The target was glutamyl-tRNA amidotransferase from Gammaproteobacteria.

Target sequence, possibly a single domain: MTSSFKLDEDFEYFLEKFSTPFEQVPCSTETINRYKGKLPSRLLEYWREYGFCGFHDGLFWIVNPEDFEDIVDEWLSPTDILDHDIYHVFARNAFGDLFLWGEETGQKYKLSTSKGWIIEREGDPRPEHNSRIEWFFGGQTIDLHDIDDEDDNPLFEQCVKNLGALKSDEMFGFVPSLIAGGETKLENIHKVNIFVHLSLLAQFGQIEVLDKNALRKKAFGL

Starting nanobody, numbered sequentially along the chain: QVKLEESGGGLVQAGGSLRLSCAASGSILKFLFMGWFRQAPGKEREFVADIWIEDGATYYADSVKGRFTIYRDNYKNTVYLQMNSLKPEDTAVYYCNALDDQDLKAYWGQGTQVTVSS

All structures and binding changes described here were computational predictions, not experimental observations.

In the first trial, replacing the binder's Leu99 with Gly had a neutral influence on predicted binding. This CDR3 leucine had rested against the target's Leu215, Lys218 and Ala219, whereas glycine kept no lasting contact. New interactions, including a salt bridge from binder Asp55 to target Lys212, may have compensated. The starting design remained the running best.

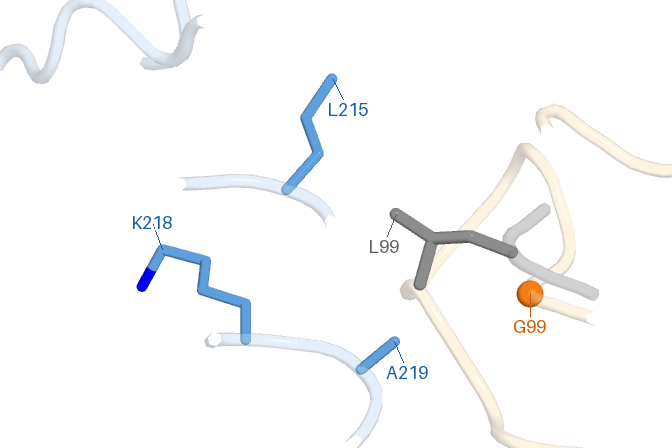
Leu99 to Gly, with the old residue in gray, the new in orange, and target Leu215, Lys218 and Ala219 in blue. In every panel, a dashed line is a polar contact in that particular model; the text follows the consensus of the predictions, so the two can differ.

With Lys30 to Gln in CDR1, predicted binding went down. Lysine had no stable partner, and glutamine only grazed the target's Leu144. The cost probably arose elsewhere: the binder shifted, and its Asn97 lost a hydrogen bond to the backbone of target Ala219.

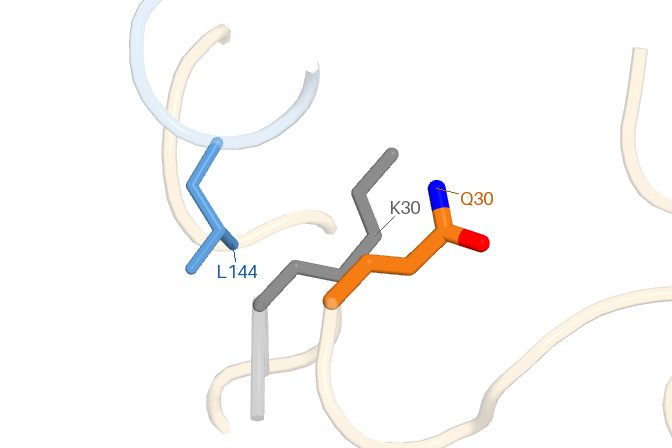
Lys30 to Gln, with target Leu144.

Computed for Leu99 to Tyr: tighter binding to the target. The ring lay against target Ala219 and Phe220, giving up Leu215 and Lys218. The binder repositioned, bringing its Phe33 onto Phe220 too. Since glycine had been tolerated here, the gain plausibly came from new aromatic packing at a position where leucine was dispensable. This design became the running best.

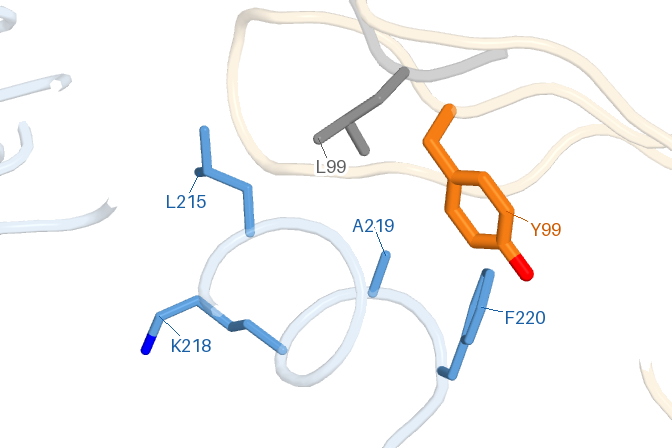
Leu99 to Tyr, with target Leu215, Lys218, Ala219 and Phe220.

The next replacement was Asp55 to Asn in CDR2, and the binder's modelled hold was looser. Aspartate had formed a salt bridge with target Lys212. In an altered pose, the neutral amide merely brushed target Glu122, Gly123, Asp124, Arg132 and Trp135, suggesting that the charge had helped to place the loop.

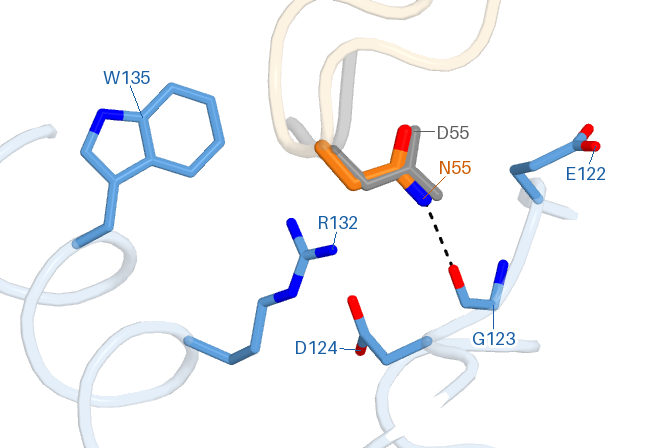
Asp55 to Asn, with the old binder overlaid on the new pose beside target Glu122, Gly123, Asp124, Arg132 and Trp135.

With Asp50 to Tyr introduced in CDR2, the predicted affinity fell. Tyrosine still lay against target Arg216 and also reached Phe220, but aspartate's salt bridge to Arg216 was gone. Extra packing apparently could not make up for the charge pair.

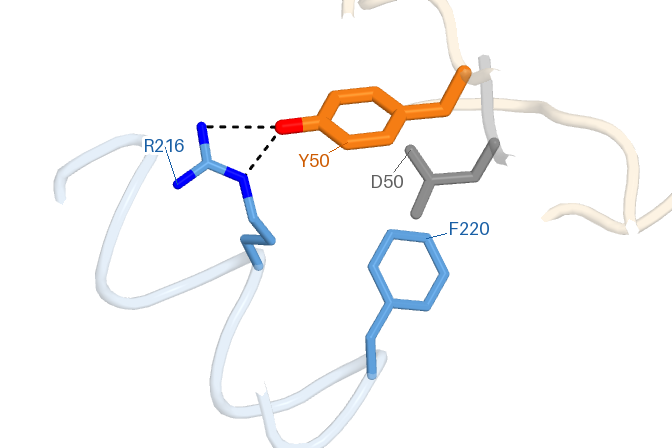
Asp50 to Tyr, with target Arg216 and Phe220.

Predicted binding, given Phe33 to Tyr in CDR1, dropped sharply. Phenylalanine had nestled among target Arg216, Ala219 and Phe220. The added hydroxyl may have been hard to accommodate there, but the variant could not be placed reliably, so its contacts were unknown.

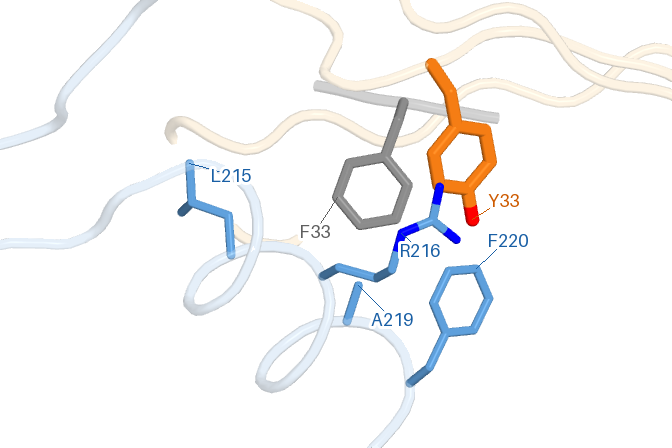
Phe33 to Tyr, with target Leu215, Arg216, Ala219 and Phe220.

Trp52 to Ala, within the binder's CDR2, strongly disfavored binding in the predictions. The indole had covered target Lys212 and Leu215, while alanine scarcely reached Lys212. A methyl group was presumably far too small to replace that broad nonpolar surface.

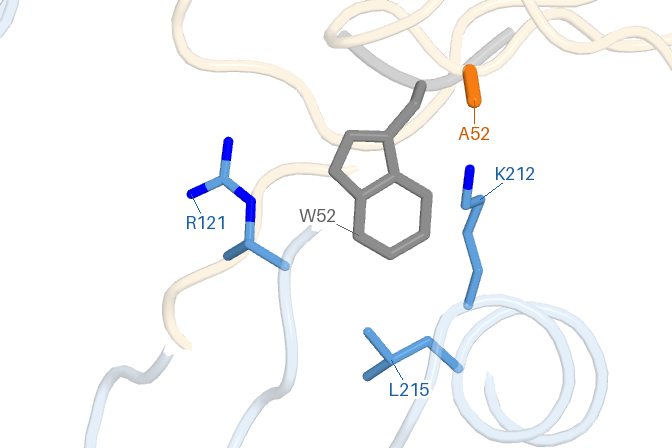
Trp52 to Ala, with target Arg121, Lys212 and Leu215.

When the binder's Phe33 was changed to Pro, computed binding went down. Proline kept none of the ring's packing against target Arg216, Ala219 and Phe220. The binder moved and its Phe31 met target Trp135 and Gly139, but this apparently did not offset the missing ring or any backbone strain from proline.

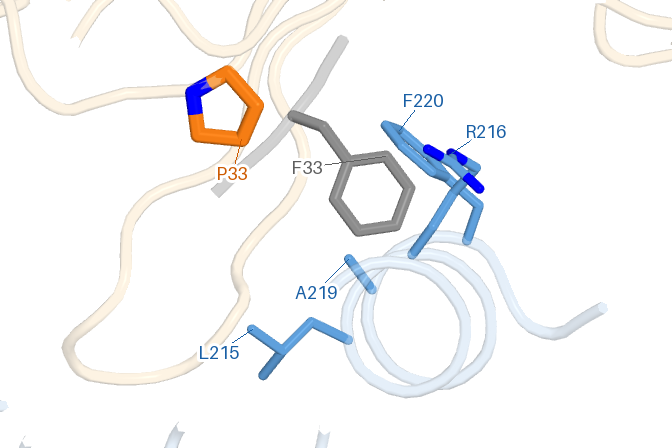
Phe33 to Pro, with target Leu215, Arg216, Ala219 and Phe220.

Computed for Leu104 to Lys in CDR3: much weaker binding. Leucine had filled a patch formed by target Trp117, Leu215, Lys218 and Ala219. In a shifted pose, lysine kept only Trp117 and lay beside target Lys115. A positive charge likely suited neither the nonpolar surface nor the lysines around it.

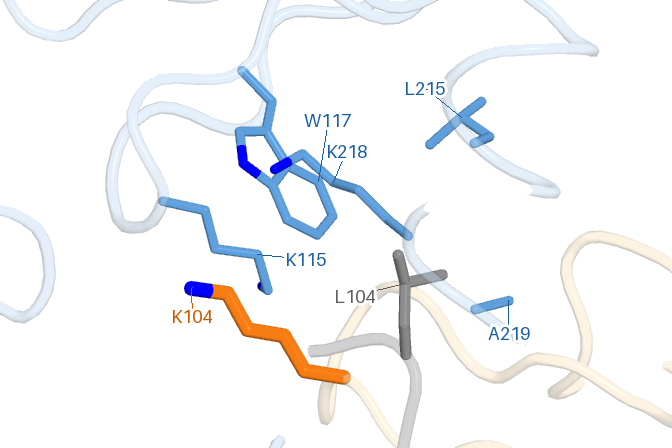
Leu104 to Lys, with target Lys115, Trp117, Leu215, Lys218 and Ala219.

The change from Asp50 to Glu left the binder's predicted hold neither tighter nor looser. Glutamate preserved both the packing and the salt bridge with target Arg216, suggesting that charge mattered more than length. The running best kept aspartate.

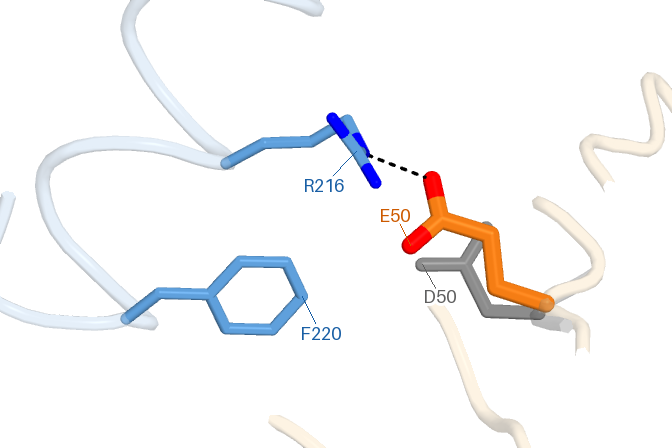
Asp50 to Glu, with target Arg216 and Phe220.

With Asp50 to Leu introduced, the binder's expected affinity fell. Like tyrosine, leucine touched target Arg216 and Phe220 but could form no salt bridge. Together, the three replacements pointed to a need for an acid opposite that arginine.

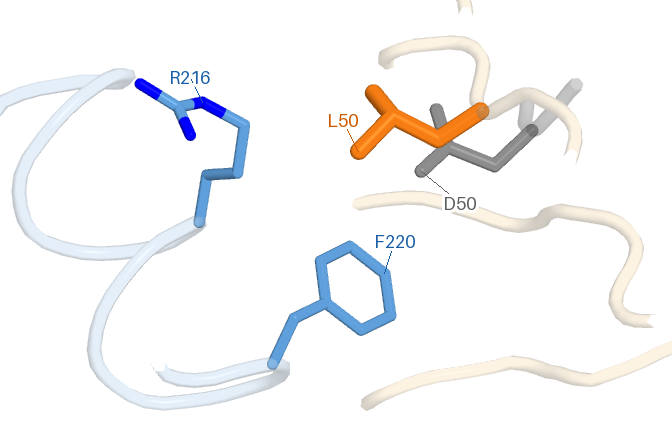
Asp50 to Leu, with target Arg216 and Phe220.

Modelled binding, given Tyr59 to His in CDR2, stayed about level. Tyrosine had leaned on target Lys212 and Arg216, and the smaller ring retained only Arg216, which seemed to suffice. The replacement was not carried forward.

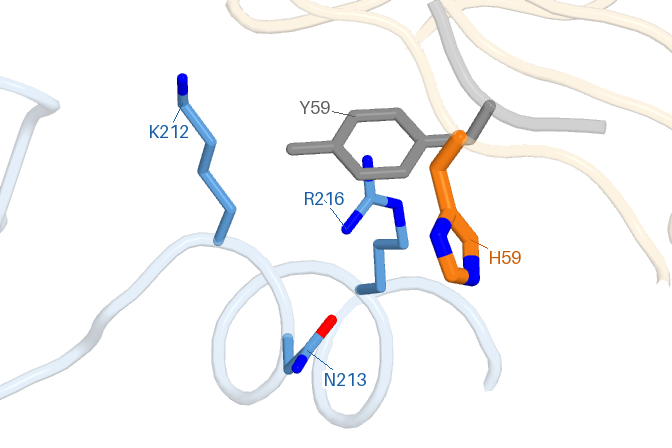
Tyr59 to His, with target Lys212, Asn213 and Arg216.

Leu29 to Asn, within CDR1, was predicted to favor binding. Both side chains only skimmed target Leu144, so the local contacts did not explain the gain. Farther away, binder Gln102 moved its hydrogen bond from the backbone of target Asp148 to that of Asp146. Asn29 joined Tyr99 in the running best.

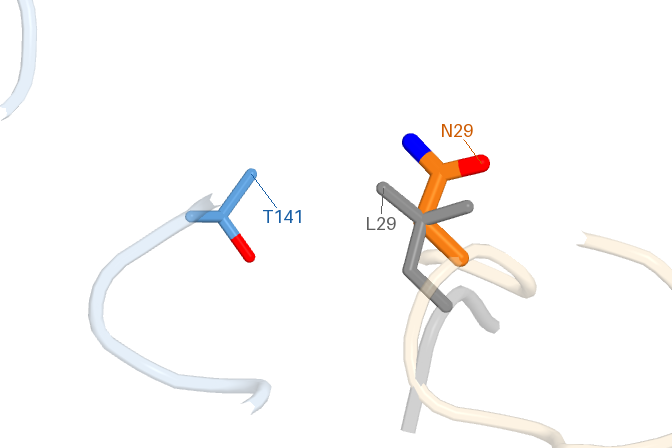
Leu29 to Asn, with target Thr141.

With the binder's Tyr59 changed to Ile, predicted binding went down. In the running best, tyrosine now lay against target Glu122 and Lys212, whereas isoleucine met only Arg216. Histidine had been tolerated with that same contact, so a flat, polar ring may have fitted better than a branched chain, although the two trials began from different designs.

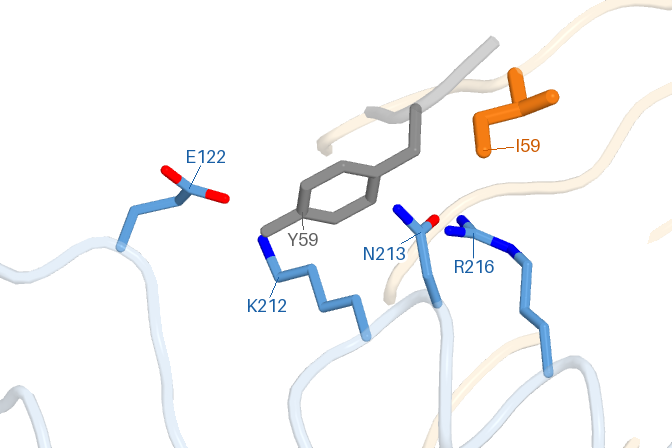
Tyr59 to Ile, with target Glu122, Lys212, Asn213 and Arg216.

Computed for Asp103 to Ser in CDR3: tighter binding. Aspartate had hydrogen-bonded to the backbone of target Asp148, at the price of holding two negative charges close together. Serine kept the bond and the packing, and probably helped by removing the repulsion. Binder Glu54 and Gln102 also gained hydrogen bonds to target Gln140 and Asp97, respectively. Ser103 was added to the running best.

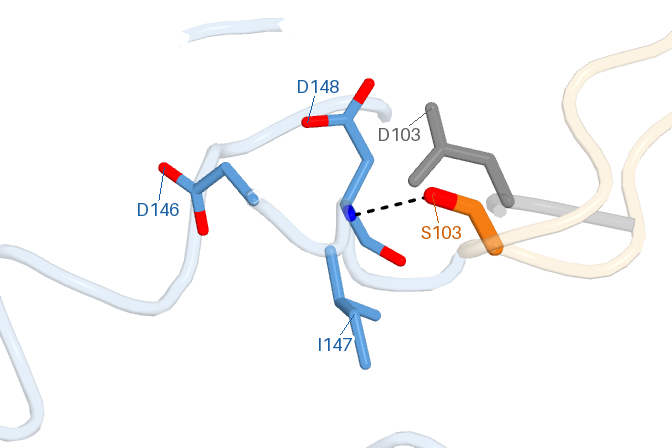
Asp103 to Ser, with target Asp146, Ile147 and Asp148.

The replacement of Phe33 with Asn made the binder's predicted hold far looser. The ring had been seated against target Leu215, Arg216 and Phe220, and no trustworthy arrangement emerged with asparagine. Taken with tyrosine and proline, this suggested a site suited to a large, wholly nonpolar ring.

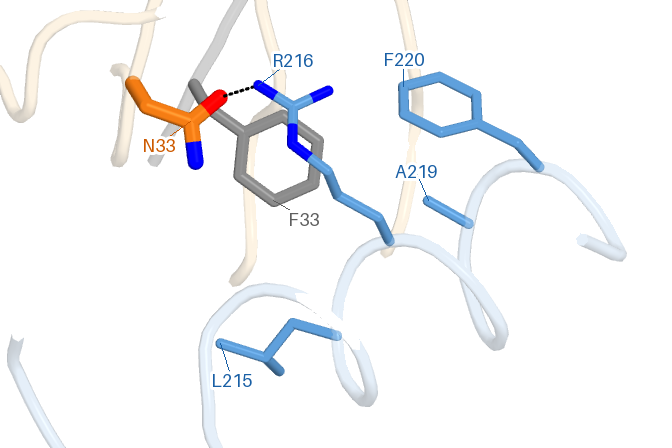
Phe33 to Asn, with target Leu215, Arg216, Ala219 and Phe220.

With Gln102 to His introduced in CDR3, the computed affinity fell steeply. Glutamine had made hydrogen bonds to target Asp97, Lys115 and the backbone of His145, and histidine kept only the one to Asp97. A rigid ring probably could not match the reach of a flexible amide that both donates and accepts. Binder Glu54 also lost contact with target Gln140 and Leu144.

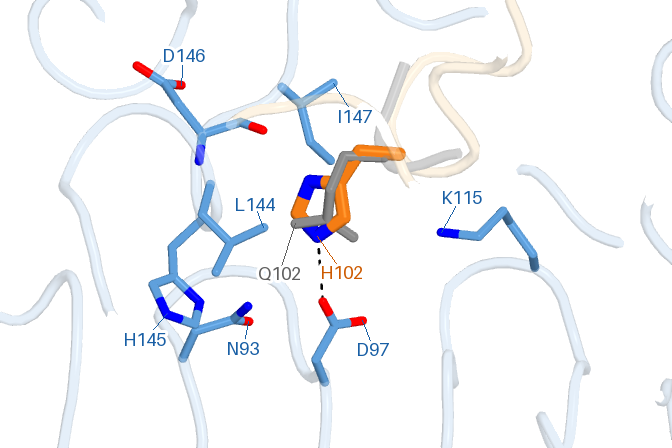
Gln102 to His, with target residues including Asp97, Lys115, Leu144 and His145.

Predicted binding, given Tyr107 to Arg in CDR3, dropped greatly. Tyrosine's hydrogen bond to target Asp152 became a salt bridge, but the binder shifted. Its Phe33 left target Leu215, and its framework residues Phe37 and Arg45 left target Leu222. The lost packing seemingly outweighed the new charge pair.

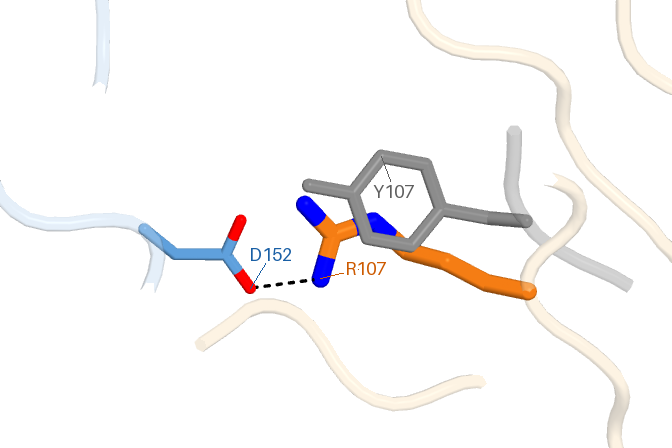
Tyr107 to Arg, with target Asp152.

The best design overall combined Leu29 to Asn, Leu99 to Tyr and Asp103 to Ser. It was predicted to bind far better than the starting nanobody, with a confidently modelled interface.

Final sequence: QVKLEESGGGLVQAGGSLRLSCAASGSINKFLFMGWFRQAPGKEREFVADIWIEDGATYYADSVKGRFTIYRDNYKNTVYLQMNSLKPEDTAVYYCNAYDDQSLKAYWGQGTQVTVSS

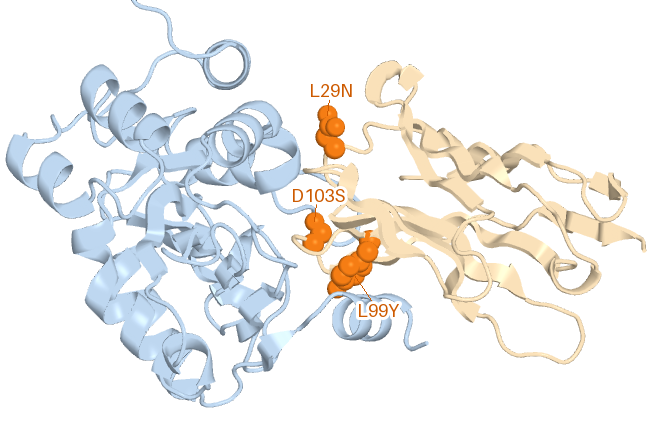
The whole final complex, with the target in pale blue, the binder in pale orange, and the side chains that differ from the start as orange spheres.

The predictions favored a binder that covered the target's helical stretch from Lys212 to Phe220 with large aromatic and nonpolar side chains. On the binder, that meant phenylalanine at 33, tryptophan at 52, tyrosine at 99 and preferably a ring at 59, with leucine at 104 against target Trp117. They also favored acids facing the target's basic residues: Asp or Glu at binder position 50 for Arg216, and Asp at 55 for Lys212 or, in the final design, Arg121.

Along the target's acidic loop, the preferred binder residues at 102, 103 and 107 were neutral hydrogen-bonding ones: Gln, Ser and Tyr. In CDR1, Asn29 was favored for unclear reasons, and Lys30, which ended up paired with target Asp148, was better kept. The predictions argued against shrinking Trp52, altering Phe33, removing the acids at 50 and 55, putting an acid at 103, or introducing a positive charge at 104 or 107.